The starting design was a nanobody that lay against its target, a ChrR-like cupin domain-containing protein from Piscirickettsiaceae, mainly through CDR2 and the neighbouring framework. All structures and binding outcomes described here were computed rather than measured.

Target sequence: MFVIKSEDNEYVESGIDGISQSSLWDNGTNGGTSLVRLKANAYFPSHSHPGWEQAYVLAGTINVGNVTLNKGDYLFAEPGDIHDARALEDTELLVFTEKGIELLENS

Starting nanobody, numbered sequentially along the chain rather than by an antibody scheme: EVQLQASGGGLVQAGGSLRLSCAASRSNLKNSNNGWYRQAPGKQRELVASITPLNILIYPDSVKGRFAISRDNAENTVYLQMNSLKPEDTAVYYCNTDDRKRGDFWGQGTQVTVSS

Predicted complex (target, then binder):
Amino acid sequence: MFVIKSEDNEYVESGIDGISQSSLWDNGTNGGTSLVRLKANAYFPSHSHPGWEQAYVLAGTINVGNVTLNKGDYLFAEPGDIHDARALEDTELLVFTEKGIELLENS
Amino acid sequence: EVQLQASGGGLVQAGGSLRLSCAASRSNLKNSNNGWYRQAPGKQRELVASITPLNILIYPDSVKGRFAISRDNAENTVYLQMNSLKPEDTAVYYCNTDDRKRGDFWGQGTQVTVSS
């Protein structure tokens, strides 16, 4: 068992403008659990999922593909799913990935 | 000083596979961007695969679908799985870590030769 207190979260830039992440757990297969913060209008380019992805909206509003998610909403993406995302306001997600994600060119 | 030891290169027939390893000492790879680069004679060094601390995977089109980067944080090692190898993949392969606190570090290259 380990605990990360919220005040000890270490956000790093994702390399995508307006998006930062704090790693909480590494599963040893390119995946794990992270907190993701997106500034309003931040755009996460189209990406593929080598494994499953789960996301829970802790705050804000985000479009994922053609679906709008609000605080308290849950997303499951199957292996092979491809989507983009755009934050409609400042947004925070709890994200779990099995095998990370792969950015696609020309979003 | 961070040290990176690359291994796993060799001679392989076209269509074959190789797995490269890059073991790190004196730094945790989980906090760094990690990448594989290659350089063929007379060519510039080019990115082959990259993984961020946040497990975002990046591949150029030339290897997409054939190469897979992975990181084992418990072993402090980054791997490159190379499948469907072509003679054009012949190069010296270098691993790299970009540590925000300590800067850029490079391993010694490992030769990959793909024969037809």

The binder's Asn55 and Leu57 made backbone hydrogen bonds to a target strand at Ile101 and Leu103, much as neighbouring strands pair in a sheet. Along that edge, binder Ile56 rested on the same residues and Tyr59 on target Glu102. The target's loop residue Asn30 touched binder Ile51 and Asn55 and was hydrogen bonded to the framework backbone at Ile69 and Arg71. Further out, binder Leu54 met target Ser14 and Gln21, and binder Asn73 bonded to target Asp26. This design served as the current lead until a variant improved on it.

The first variant combined N55L and L57F, and the modelled interaction got weaker. Binder Asn55 had bonded to the backbone of target Asn30 and Gly31, which a leucine side chain cannot do, while Leu57 had lain against Glu102. The variant could not be placed reliably, so its contacts were unknown.

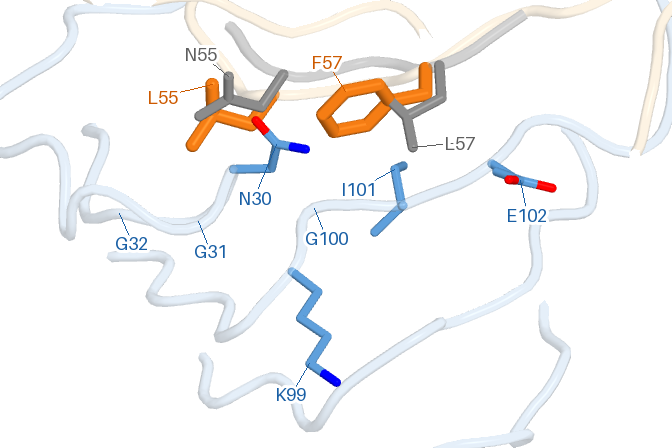
N55L and L57F near target Asn30, Gly31 and Ile101, with old side chains in gray, new ones in orange and target residues in blue. The close-ups each come from a single predicted structure, whose polar contacts are dashed; the description keeps to bonds found in a majority of the models.

Y59L on its own weakened the modelled interaction. The binder's tyrosine had leaned on target Glu102, and with leucine no dependable pose emerged. A flat ring may cover the glutamate's carbon chain better than a shorter, branched group.

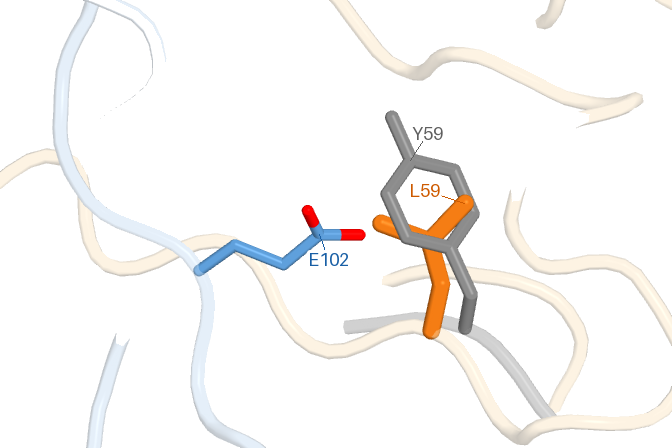
Y59L beside target Glu102.

With L54E and Y59I together, the modelled interaction was weaker. A charge replaced the leucine facing target Ser14 and Gln21, and the ring over Glu102 was removed. Either could have caused the uncertain placement that followed.

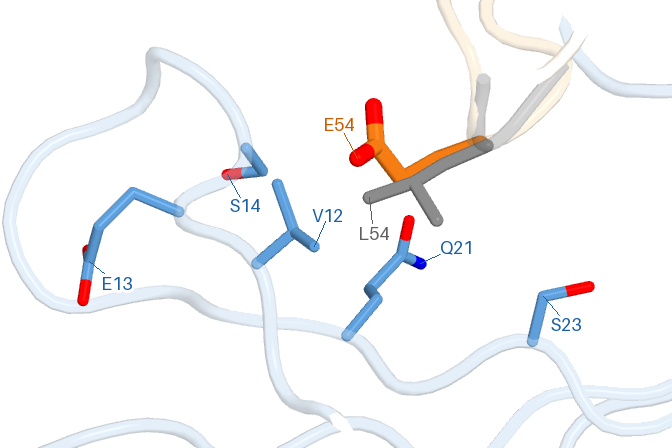
L54E near target Val12, Ser14 and Gln21.

Pairing I51S with Y59R also gave a weaker modelled interaction. Serine offered less surface than isoleucine to target Asn30, and although arginine could in principle pair with Glu102, there was no trustworthy pose to show it.

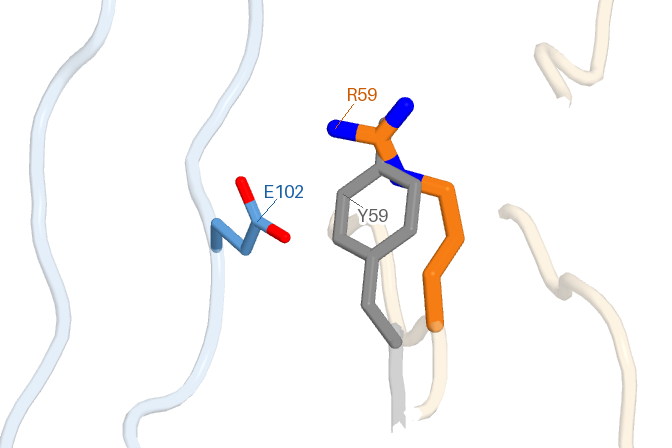
Y59R beside target Glu102.

Y59K with R100Y left the modelled interaction weaker. Binder Arg100, in CDR3, had only grazed target Glu13, whereas Tyr59 had sat against Glu102. Losing the ring seemed the likelier cost, though the pair was not separated and its position remained unresolved.

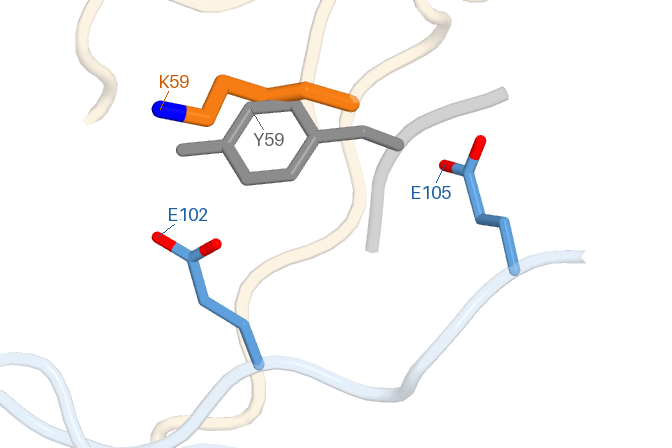
Y59K near target Glu102 and Glu105.

The modelled interaction weakened with I56F and L57F. Both mutations put rings where aliphatic side chains had followed the target's Ile101 to Leu103 strand. Crowding of the paired backbones was plausible, but no clear binding arrangement was found.

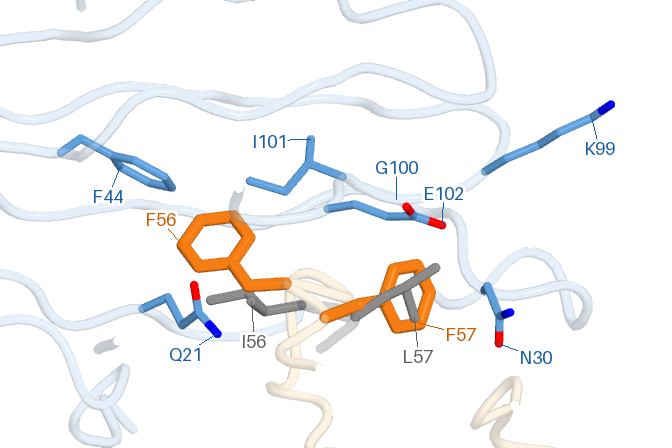
I56F and L57F near target Phe44, Ile101 and Glu102.

I51M alone made the modelled interaction weaker. Binder Ile51 had touched target Asn30, and with the longer, more flexible methionine the nanobody could not be positioned with confidence. The contacts did not explain why.

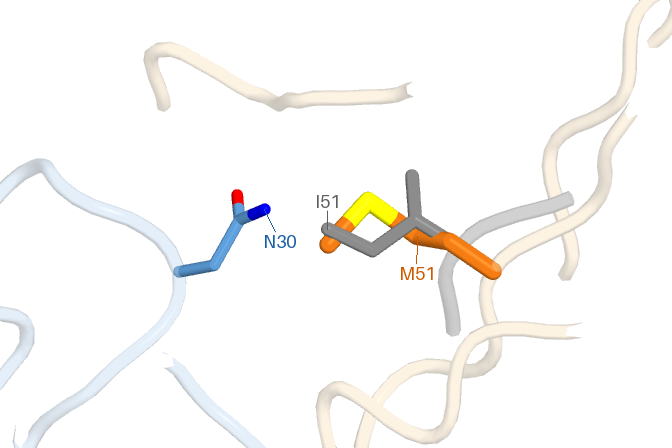
I51M beside target Asn30.

For N55Q with L57Y, the modelled interaction was again weaker. Glutamine lengthened the amide that had reached the backbone of target Asn30 and Gly31, and tyrosine added bulk near Glu102. The pose was too uncertain to implicate either.

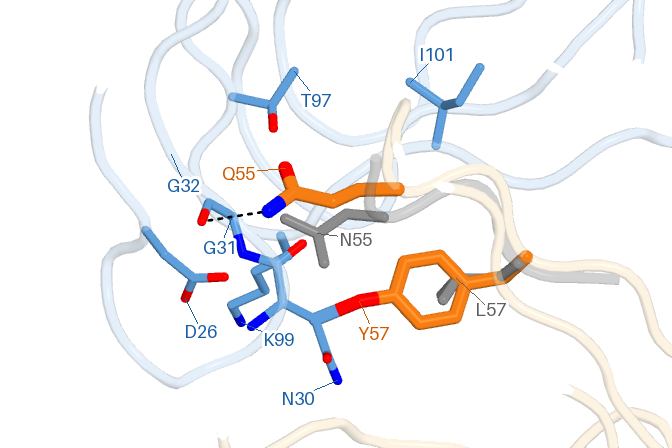
N55Q and L57Y near target Asn30, Gly31 and Ile101.

The next variant carried N31D and L54F, and the modelled interaction got much stronger. Binder position 31 had no lasting target contact before or after. Phe54 kept the leucine's contacts with target Ser14 and Gln21 and also reached Val12, a nonpolar partner well suited to a ring. Both mutations were carried forward in the current lead.

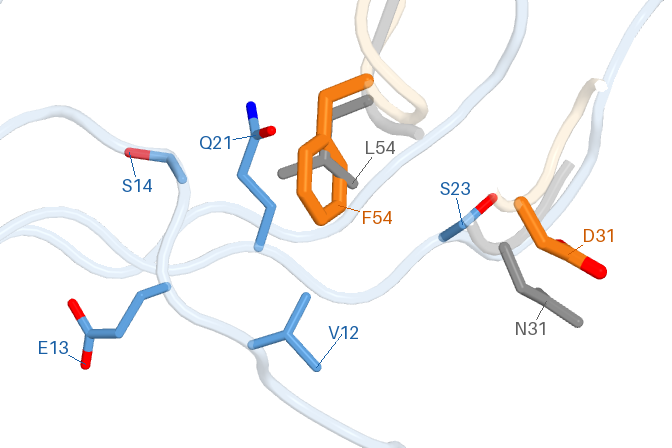
N31D and L54F, with target Val12, Ser14 and Gln21.

I58V left the modelled interaction essentially unchanged. The binder's valine touched target Leu103, where isoleucine had made no consistent contact, but this brought no clear benefit and Ile58 stayed.

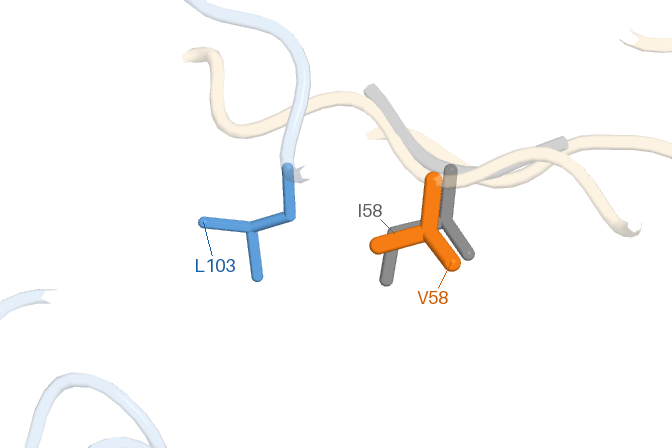
I58V beside target Leu103.

Reverting with F54L weakened the modelled interaction. Leucine still met target Ser14 and Gln21 but fell short of Val12. Because binder Asp31 remained, this variant isolated a contribution from the phenylalanine.

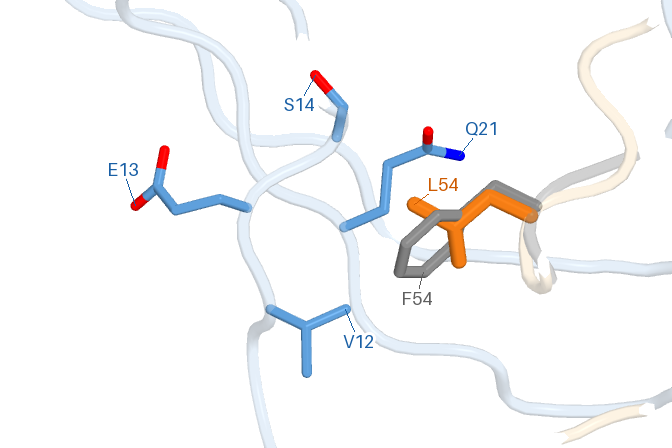
F54L near target Val12, Ser14 and Gln21.

I51M together with L57I strengthened the modelled interaction, and both entered the current lead. Binder Met51 still touched target Asn30. Ile57 kept the backbone bonds to Ile101 and Leu103 while giving up packing against Ile101 and Glu102. Elsewhere, binder Lys30 gained a salt bridge to target Asp26, and binder Arg71 a hydrogen bond to the backbone of target Thr29. Beta-branched isoleucine favors strands and may have steadied this one. Methionine had been unfavorable alone in the starting design, so its effect here could not be separated from its context.

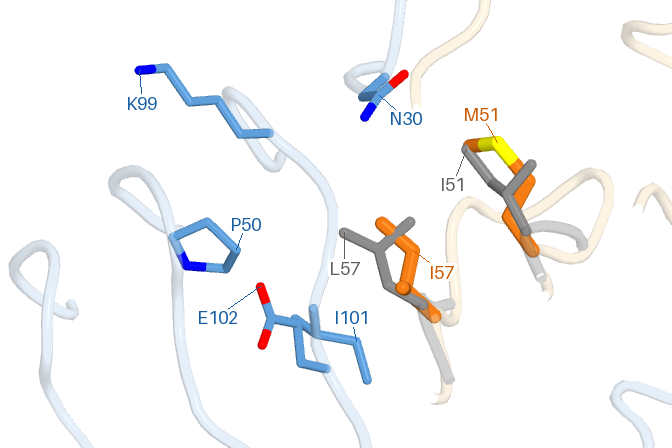
I51M and L57I near target Asn30, Ile101 and Glu102.

With I57L and Y59L, the modelled interaction became much weaker. The backbone pairing survived, but binder Leu59 only brushed target Glu102. The links from binder Lys30 to Asp26, Met51 to Asn30 and Arg71 to Thr29 all disappeared, although Asn55 regained a bond to target Gly31. The spread of these changes suggested that the whole interface had shifted.

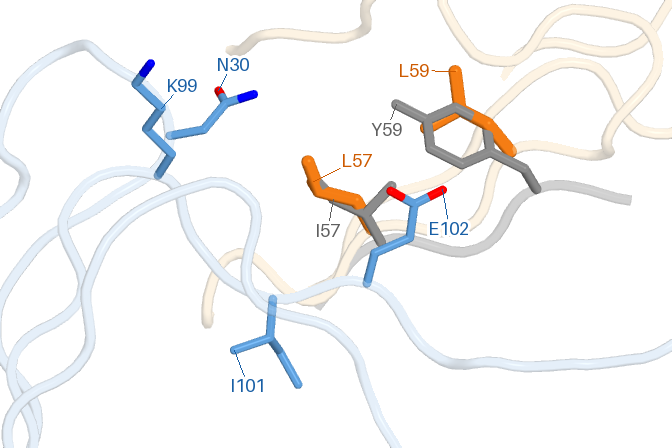
I57L and Y59L near target Ile101 and Glu102.

P53A with R100K made little difference to the modelled interaction and was not kept. Neither proline nor alanine at binder position 53 held a target contact. In the current lead, Arg100 formed a salt bridge with target Glu10 and lay against Val12. Lysine lost both, suggesting that they were dispensable.

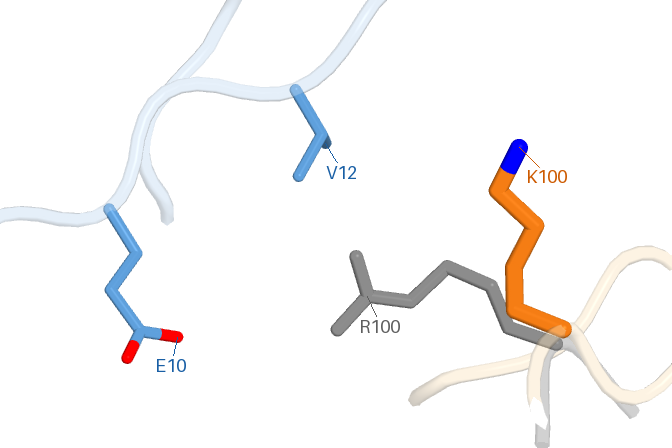
R100K near target Glu10 and Val12.

The single mutation P53Q gave a stronger modelled interaction and joined the current lead. The binder's glutamine only skimmed target Val12, too little to explain the gain. Removing proline's backbone constraint might have helped, but alanine, albeit paired with R100K, had brought no such improvement.

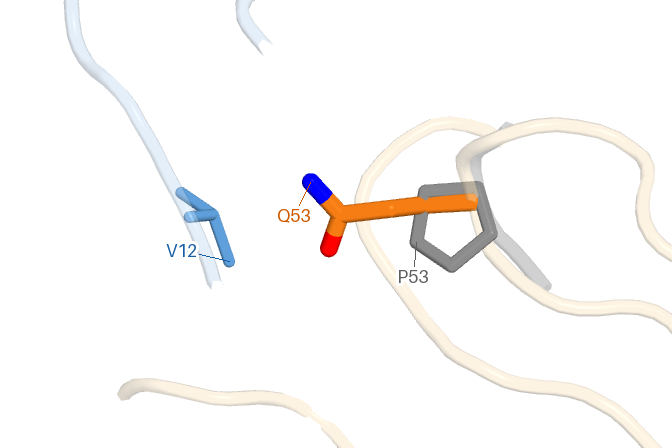
P53Q beside target Val12.

F54I made the modelled interaction much weaker. Like leucine, isoleucine kept target Ser14 and Gln21 but missed Val12. Binder Gln53 now packed against that valine without making up the loss. The site appeared to need the ring's reach as well as a hydrophobic side chain.

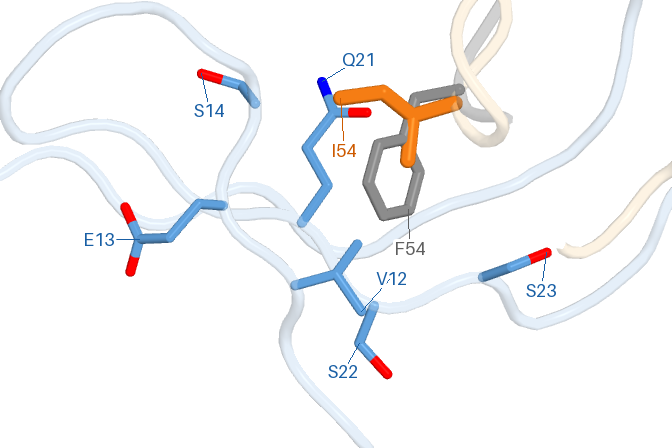
F54I near target Val12, Ser14 and Gln21.

Combining F54L and Y59R produced a much weaker modelled interaction. Binder Arg59 did form a salt bridge with target Glu102, but both Leu54 and Arg100 were out of contact with Val12. The new charge pair did not compensate for the combined changes.

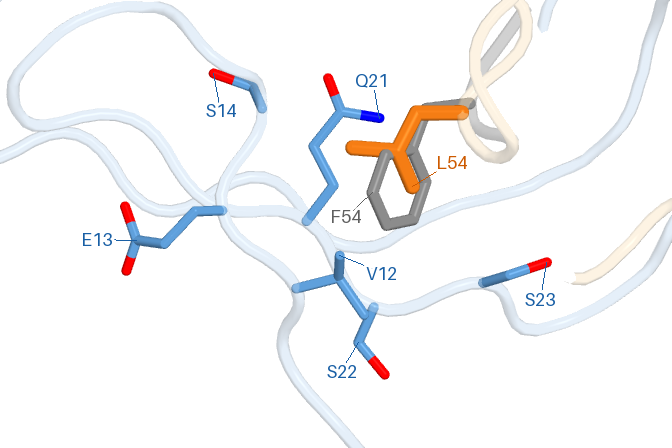
F54L near target Val12, Ser14 and Gln21.

The modelled interaction weakened sharply with F54P and I56L, and no reliable pose remained. Proline removed the ring spanning target Val12, Ser14 and Gln21 and may have distorted CDR2, while leucine reshaped the side chain that had faced Ile101 and Leu103.

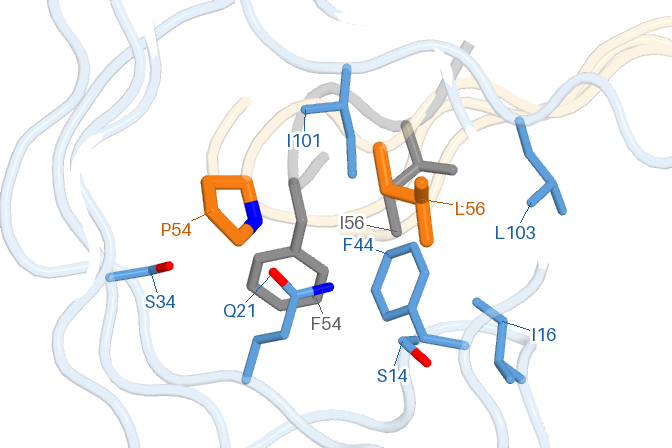
F54P and I56L near target Ser14, Gln21, Ile101 and Leu103.

N55A with I58L kept the modelled interaction about the same, so neither was adopted. Binder Ala55 lost the side-chain hydrogen bond to target Asn30 but still touched it and kept the backbone bond to Ile101. Leu58 met target Asn106, whereas Ile58 in the current lead had met Leu103, and binder Met51 slipped off Asn30. The amide at position 55 thus seemed nonessential in this setting.

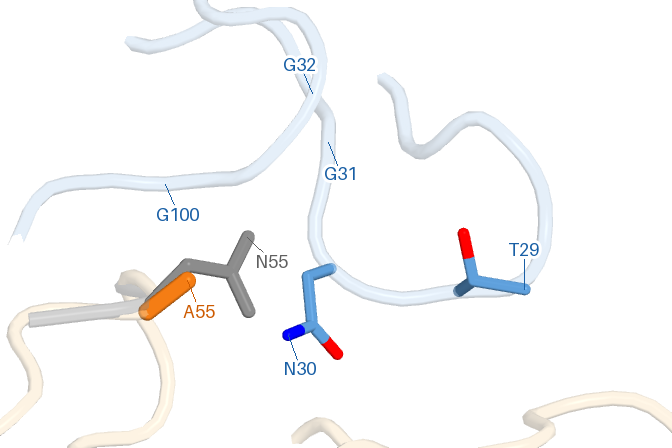
N55A near target Asn30 and Gly31.

The best design overall was the one reached with P53Q, carrying N31D, I51M, P53Q, L54F and L57I. Its modelled interaction was much stronger than that of the starting design, and its interface was predicted with confidence.

Final nanobody: EVQLQASGGGLVQAGGSLRLSCAASRSNLKDSNNGWYRQAPGKQRELVASMTQFNIIIYPDSVKGRFAISRDNAENTVYLQMNSLKPEDTAVYYCNTDDRKRGDFWGQGTQVTVSS

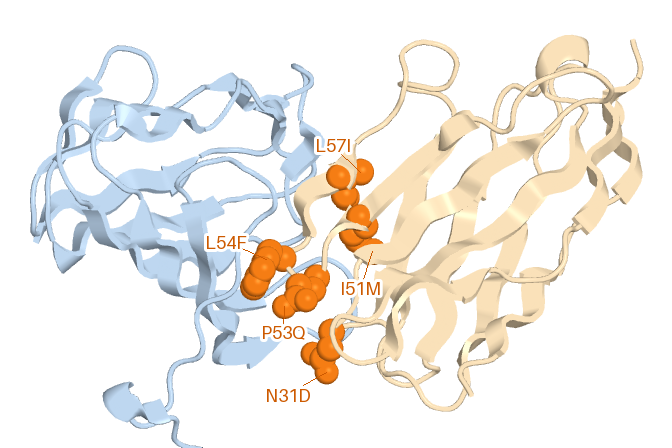
The whole final complex, with the target in pale blue, the binder in pale orange and side chains that differ from the start as orange spheres.

Taken together, the predictions favored a binder that paired its CDR2 backbone, at positions 55 and 57, with the target's Ile101 to Leu103 strand and flanked that pairing with aromatic rings. The clearest preference was for phenylalanine at binder position 54, spanning target Val12, Ser14 and Gln21. Tyrosine at 59, against target Glu102, was also worth preserving: every variant replacing it was predicted to be weaker, though only leucine was tested alone. Between the rings, the favored design had a small residue at 55 and isoleucine at 56 and 57, with Gln53 just ahead and Met51, introduced alongside Ile57, against target Asn30. The framework's hydrogen bonds to target Asp26 through Asn30 and the salt bridge from binder Lys30 to target Asp26 completed the site, while binder positions 58 and 100 tolerated conservative changes. The predictions argued against smaller side chains at 54, against trading the ring at 59 for a positive charge and, more tentatively because these came only in pairs, against added bulk at 55 to 57.